# Mutating a nanobody against the CH domain of nuclear anchorage protein 1

The target is the calponin-homology (CH) domain of nuclear anchorage protein 1 from Caenorhabditis elegans.

Target sequence: KAQKNTFTRWINFHLEEHSSSGRIEDLFEDIRDGVLLCHLIEVLTGEALAVHKGRVSKRVHHIANLTTALTVLRRRGLELINNNAADIADGNPRIVLGLIWQIILHFQ

Starting nanobody, numbered sequentially along the chain: EVQLVESGGGLVQPGRSLTLSCAASGFSVSSNPVGWYRQAPGKQRELVAAITKDLIKMADSVKGRFTISRDNAKNSIYLQMNSLRPEDTALYYCAAFLGSFLTRYWGQGTQVTVSS

Computed backbone of the complex, before any changes:
């Protein structure tokens, strides 16, 4: 719980630099559609990511966003063997926390 | 006020073991992410191991040989290094990630030299 709050604050600090991003209010719910994760990666890398933000918020779009994010992270050298888009889209707390921890360690 | 003081480095033969210690003050090791980094001559500082409340990350090069742990009562973190190799020769730094920005704070480093 304290770890969830610490990671949330870290993410939101970086998202402040993103001109069009929202913020995390509930980490395990708000990361599921992949939009905020893609925005975080855009801030951390300077790359533009193709993000599906349309009115239709379906799982296929969530998986697409998460897959895009994971692809960029792996290209940047993060070892994400046990991370997959489906588990993040499901909001699995251990998977989400592990991913954020690896991002912090890589970019911090 | 924040301080990280490493100790336990030295010259050891390949295959031997060494335990590094880091005494922390000004923050709690139980409540903040902490870890060990190392820097070999001519190379960039690299992560060796990090620990937060429930999560541990070990560099691939040290998996199975090194272990990170904490002692909350002594406010200290440890790196147990087994089966040391010449490639492990480096200046080892204790690190903490503090505040909302997880700002990295460093100790002064302790030298580990693995040589016959």
């Amino acid at each position: 719980k304290a770890q969830k709050n610490t990671f949330t604050r870290w993410i939101n600090f970086h998202l402040e630099e993103h001109s069009s991003s929202g913020r995390i209010e509930d980490l395990f719910e708000d990361i599921r559609d992949g939009v905020l994760l893609c925005h975080l990666i855009e801030v951390l890398t300077g790359e533009a990511l193709a993000v599906h933000k349309g009115r239709v918020s379906k799982r296929v779009h969530h998986i697409a966003n998460l897959t895009t994010a994971l692809t960029v992270l792996r290209r940047r050298g993060l070892e994400l063997i046990n991370n997959n888009a489906a588990d993040i889209a499901d909001g699995n707390p251990r998977i989400v926390l592990g991913l954020i921890w690896q991002i912090i360690l890589h970019f911090q | 006020e924040v301080q990280l003081v490493e100790s336990g480095g030295g010259l050891v033969q390949p295959g031997r073991s060494l335990t590094l210690s880091c005494a922390a003050s000004g923050f709690s090791v139980s409540s903040n992410p902490v870890g060990w980094y190392r820097q070999a001559p001519g190379k960039q500082r690299e992560l060796v191991a990090a620990i937060t409340k429930d999560l541990i990350k070990m560099a691939d090069s040290v998996k199975g040989r090194f272990t990170i742990s904490r002692d909350n009562a002594k406010n200290s973190i440890y790196l147990q290094m087994n089966s040391l190799r010449p490639e492990d020769t480096a200046l080892y730094y204790c690190a903490a990630f503090l505040g909302s920005f997880l700002t990295r704070y460093w100790g002064q480093g302790t030298q580990v030299t693995v040589s016959s």

Every structure and binding effect described here is a computed prediction, and nothing has been measured.

## Step 1: K53D

The binder's K53, in CDR2, makes a backbone hydrogen bond to target Q3. If K53D is tested, it should come out ahead of the starting design.

The aspartate rests against Q3 and hydrogen bonds to its backbone, while binder L55 gains a contact with target G98. The benefit may come from this fit or simply from removing a long, positive side chain. K53D is carried forward as the running best.

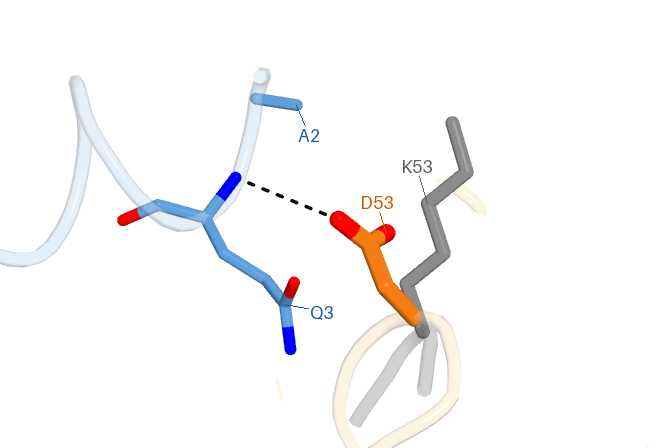
K53D beside target A2 and Q3, with the old side chain in gray, the new one in orange and target residues in blue. Here and below, any dashes link polar atoms that lie close in one sampled model; the description keeps to bonds found in a majority of the models.

## Step 2: F101W

In CDR3, the binder's F101 leans on target F13. The change here is to tryptophan, and the predicted hold on the target is neither tighter nor looser.

The larger ring meets target H14 instead of F13, and the backbone hydrogen bond to target Q108 remains. One contact seems to substitute for another, and the running best keeps its phenylalanine.

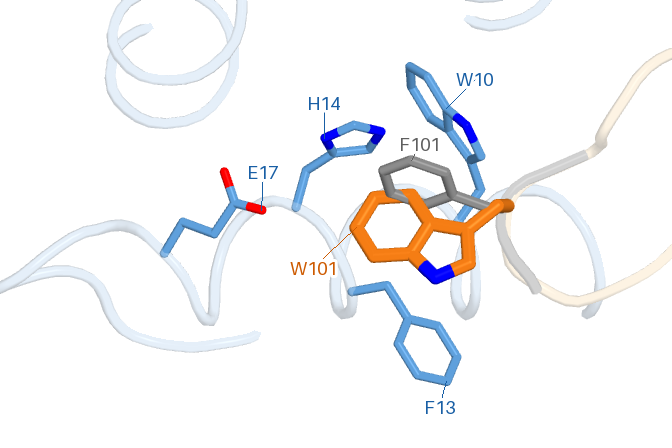
F101W with target W10, F13, H14 and E17.

## Step 3: T52N

The binder's T52, in CDR2, sits against the rings of target F7 and W101. In the model, the T52N variant looks like a worse binder than the running best.

Asparagine keeps W101 and makes a backbone hydrogen bond to target Q3, but leaves F7. Binder D53 also stops packing against Q3. A longer, more polar side chain may be an awkward fit beside these aromatic rings.

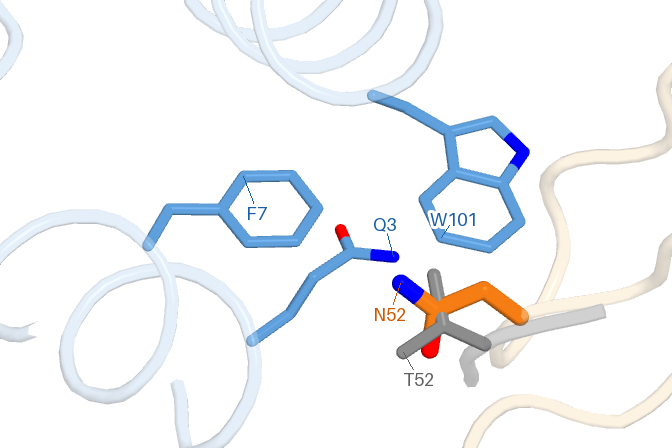
T52N with target Q3, F7 and W101.

## Step 4: P33L

P33, in the binder's CDR1, presses against target W101. If P33L is tested, it should come out far behind the running best.

The variant cannot be placed reliably on the target, so there are no new contacts to read. Proline is compact and restricts the backbone, and leucine plausibly disturbs both the loop's shape and its fit against the tryptophan.

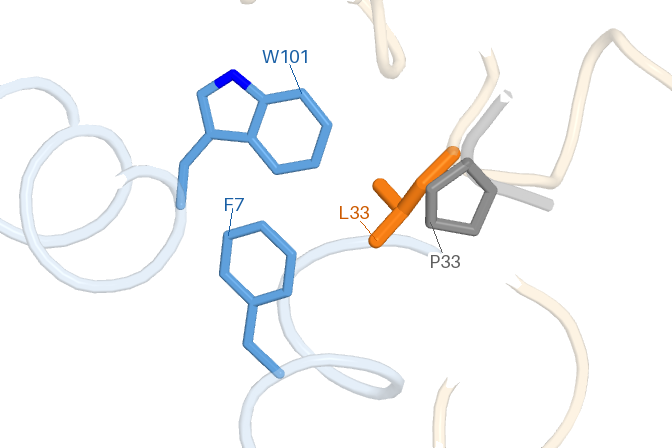
P33L with target F7 and W101.

## Step 5: L55F

The binder's L55, in CDR2, nestles among target Q3, F7, L97, G98 and W101. Changing it to phenylalanine makes the predicted hold much looser.

The ring keeps L97, G98 and W101 and reaches target R94, but gives up Q3 and F7. Elsewhere, binder F97 loses target L105. A hollow that suits branched leucine probably cannot take a broad, flat ring without shifting the binder.

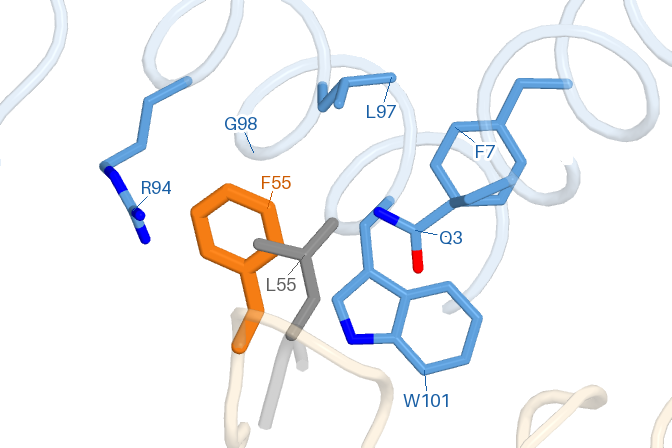
L55F among target Q3, F7, R94, L97, G98 and W101.

## Step 6: L102F

In CDR3, binder L102 touches target W10 and I104 and makes a backbone hydrogen bond to Q108. The modelled L102F variant looks like a worse binder than the running best.

Phenylalanine adds contacts with target T6 and F7, but the hydrogen bond disappears and binder A50 parts from target W101. The extra bulk appears to cost more in positioning than it earns in packing.

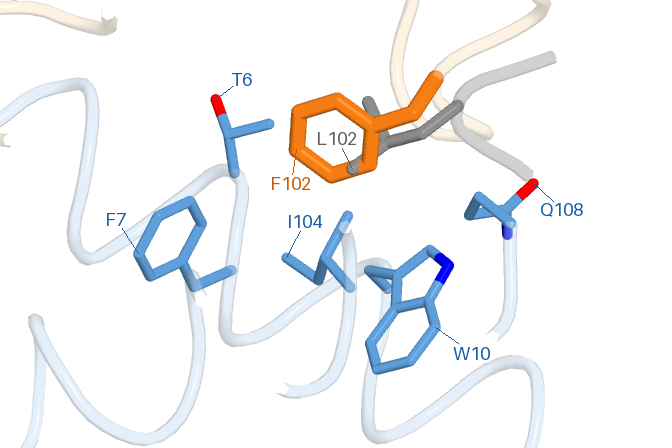
L102F among target T6, F7, W10, I104 and Q108.

## Step 7: T52W

Binder T52, still against target F7 and W101, now becomes tryptophan. If tested, this mutation should finish behind the running best.

The new residue touches target Q3, T6, F7 and W101, with a backbone hydrogen bond to Q3. However, binder L55 loses target G98 and binder L102 loses target W10. The large ring may wedge those leucines out of place.

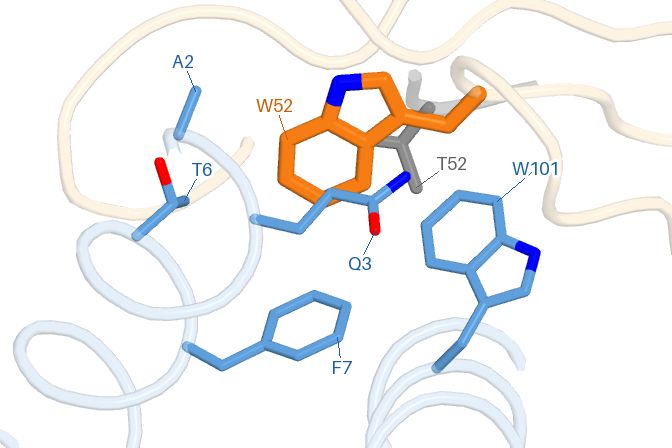
T52W with target A2, Q3, T6, F7 and W101.

## Step 8: R104N

The binder's R104, in CDR3, hydrogen bonds to the backbone of target Q108. With asparagine in its place, the computed hold is looser.

N104 only grazes Q108, and the hydrogen bond is gone. Asparagine can donate hydrogen bonds too, but it is probably too short to span the gap that arginine crosses.

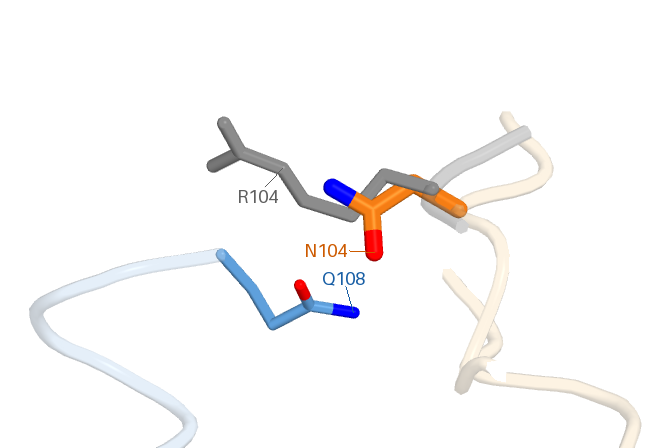
R104N beside target Q108.

## Step 9: A50M

A50, in the binder's CDR2, lies against target W101 and L105. The A50M variant is predicted to be a much worse binder than the running best.

No dependable bound arrangement emerges. Since alanine's single methyl group already reaches the target, there is likely no room for a methionine.

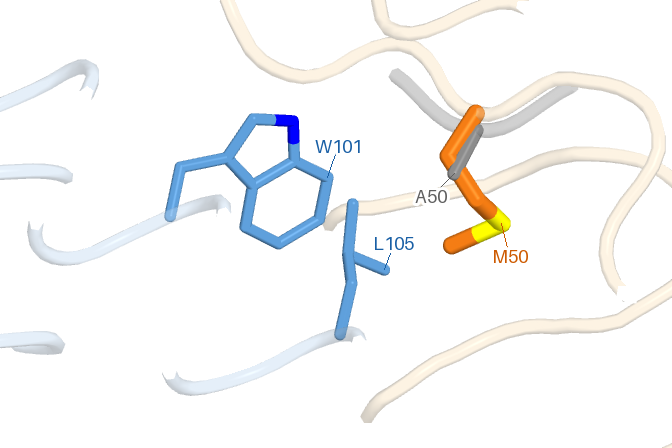
A50M with target W101 and L105.

## Step 10: L102N

This mutation puts asparagine at binder L102, which contacts target W10 and I104 and bonds through its backbone to Q108. In a test, L102N should fall far behind the running best.

The model gives no trustworthy picture of the complex. Asparagine is close to leucine in size, so the likely problem is a polar amide facing a hydrophobic patch.

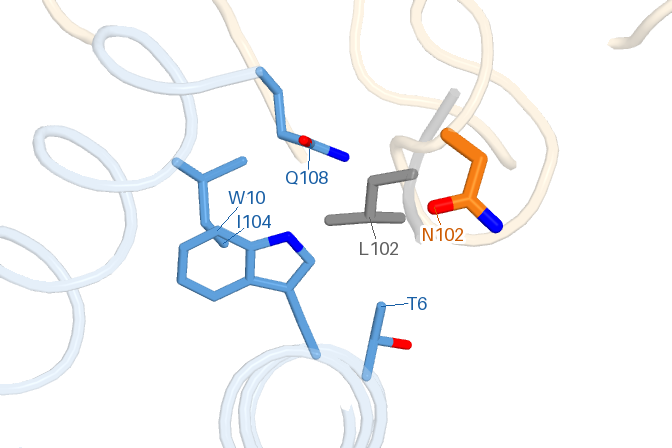
L102N with target T6, W10, I104 and Q108.

## Step 11: T52S

Binder T52 packs against target F7 and W101, and changing it to serine removes just a methyl group. The predicted effect is a tighter hold.

Serine lets go of F7, keeps W101 and hydrogen bonds to target Q3 through both backbone and side chain. Without the methyl, the hydroxyl may be freer to turn toward Q3. T52S joins K53D in the running best.

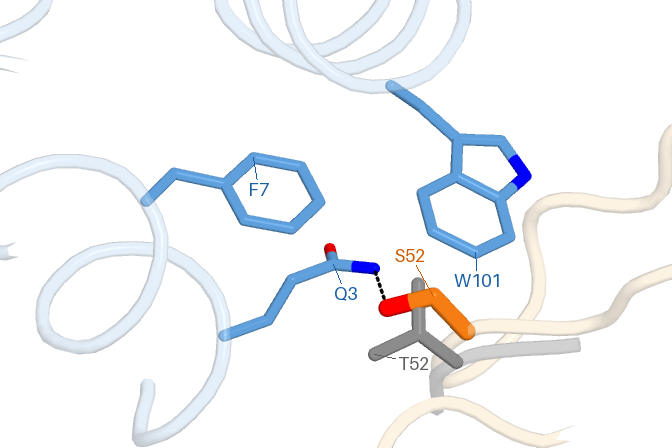
T52S with target Q3, F7 and W101.

## Step 12: F101S

In the new running best, binder F101 touches target F13 but lacks its earlier backbone bond to Q108. By prediction, the F101S variant looks like a better binder.

Serine still touches F13, the backbone hydrogen bond to Q108 returns, and binder L55 picks up target Q3. A small polar residue may let CDR3 settle more comfortably. F101S is kept alongside T52S and K53D.

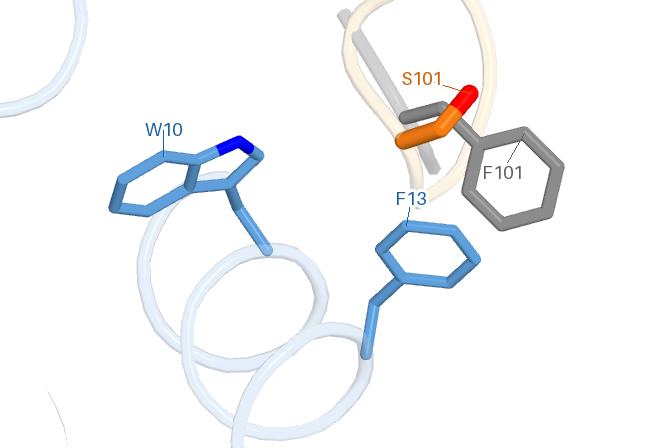
F101S with target W10 and F13.

## Step 13: S52D

Binder S52 hydrogen bonds to target Q3 and rests on W101. If S52D is tested, it should trail the running best by a wide margin.

Aspartate retains the backbone bond and the W101 contact but loses the side-chain bond to Q3, and binder L55 slips off target G98. Partly burying a negative charge beside the tryptophan is probably costly as well.

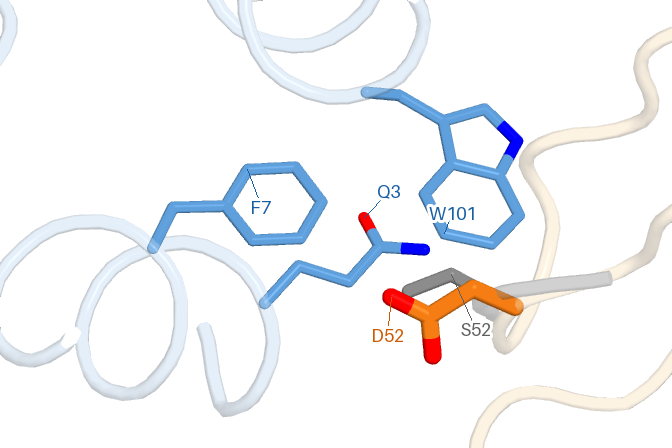
S52D with target Q3, F7 and W101.

## Step 14: D53N

The binder's D53 now simply lies against target Q3. Swapping it for asparagine leaves the expected hold about the same.

The neutral amide makes the same contact, which suggests that the negative charge contributes little here. The running best keeps D53.

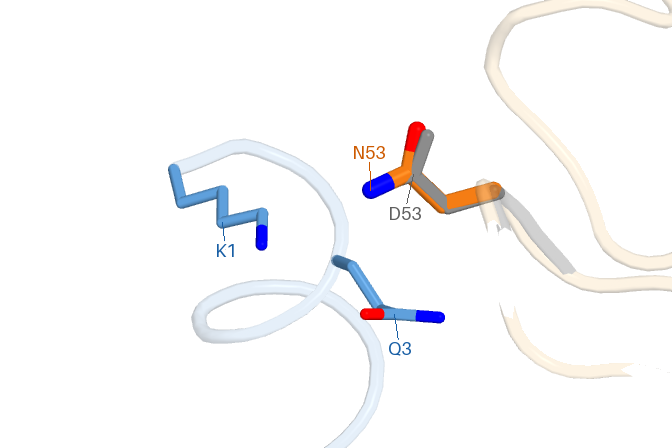
D53N beside target K1 and Q3.

## Step 15: P33S

Serine replaces binder P33, the CDR1 residue resting on target W101. The computed P33S variant looks like a far worse binder than the running best.

Serine hydrogen bonds to W101, but binder L55 loses target F7 and G98, and binder S101 loses target F13. The new bond seems a poor trade for proline's packing and rigidity, which may help align the wider interface.

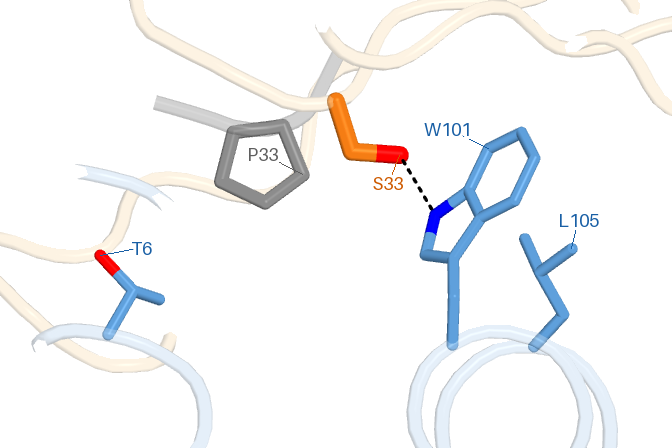
P33S with target T6, W101 and L105.

## Step 16: R104Y

Binder R104 lies along target Q108 and hydrogen bonds to its backbone. If R104Y is tested, it should land far behind the running best.

Tyrosine touches Q108 without the bond. Binder F97 gains target T6 and W10, while binder L55 trades target Q3, F7 and G98 for R94. Replacing arginine's flexible tether with a stiff ring may tilt the binder and unseat that leucine.

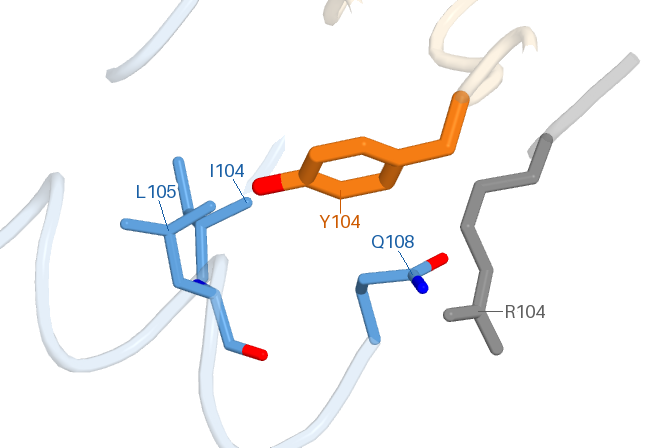
R104Y with target I104, L105 and Q108.

## Step 17: S101V

Binder S101 contacts target F13 and makes a backbone hydrogen bond to Q108. The change is to valine, and the modelled hold loosens.

Valine preserves both interactions. Binder S100 gains target R9 and binder L55 loses target Q3, but these shifts do not clearly explain the result.

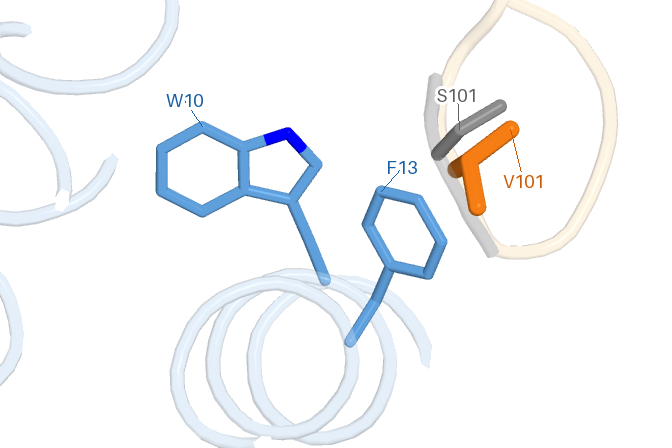
S101V with target W10 and F13.

## Step 18: A50Y

Tyrosine takes the place of binder A50, next to target W101 and L105. In the prediction, A50Y looks like a much poorer binder than the running best.

As with methionine, the binder's placement is too uncertain to interpret. Both results point to a space too tight for a large side chain.

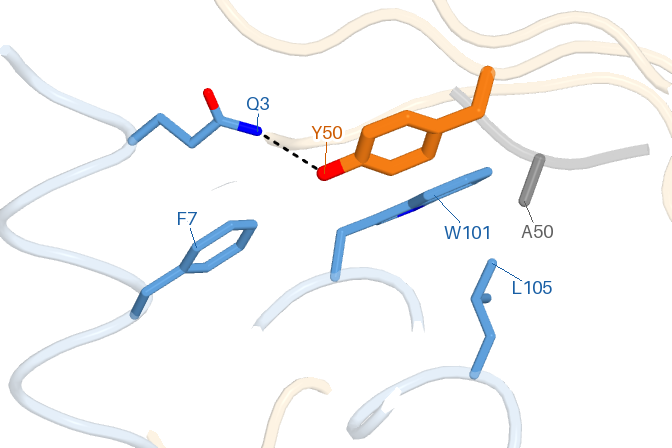
A50Y with target Q3, F7, W101 and L105.

## Step 19: D53A

Binder D53, which touches target Q3, is trimmed to alanine. If D53A is tested, it should come out level with the running best.

Alanine still reaches Q3. With aspartate, asparagine and alanine all comparable, the gain in step 1 most likely comes from removing lysine. D53 stays.

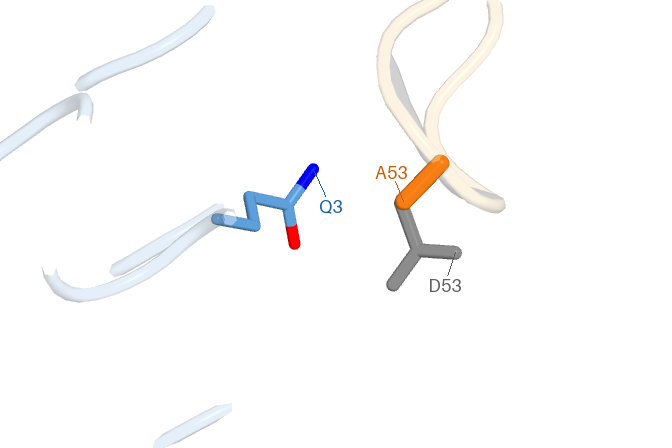
D53A beside target Q3.

## The final design: T52S, K53D and F101S

The best design overall is the one from step 12, which is predicted to bind far better than the start and has a confidently modelled interface.

Final sequence: EVQLVESGGGLVQPGRSLTLSCAASGFSVSSNPVGWYRQAPGKQRELVAAISDDLIKMADSVKGRFTISRDNAKNSIYLQMNSLRPEDTALYYCAAFLGSSLTRYWGQGTQVTVSS

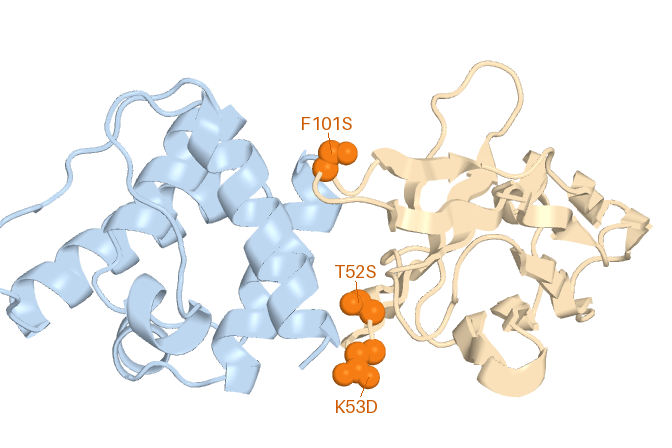
The final complex, with the target in pale blue, the binder in pale orange and the side chains of T52S, K53D and F101S as orange spheres.

## What this target wants from a binder

The predictions favor compact, nonpolar side chains around target W101: proline at binder position 33, alanine at 50 and leucine at 55. Every replacement tried at these positions carries a large predicted cost. Leucine is also preferred at binder position 102, against target W10 and I104, over both a larger ring and a polar amide.

Hydrogen bonds to target Q3 and Q108 flank this packing. On the binder, the predictions favor serine at 52 for Q3, and arginine at 104 plus the backbone of 101 and 102 for Q108. Serine does best of the residues tried at binder position 101, while 53 accepts several short side chains in place of lysine. The final model also has salt bridges from binder D54 to target R94 and from binder K57 to target E79, though no step tests them.

The things to avoid are extra bulk around target W101, a negative charge at binder position 52, and new contacts that come at the expense of the packing of binder L55 and L102.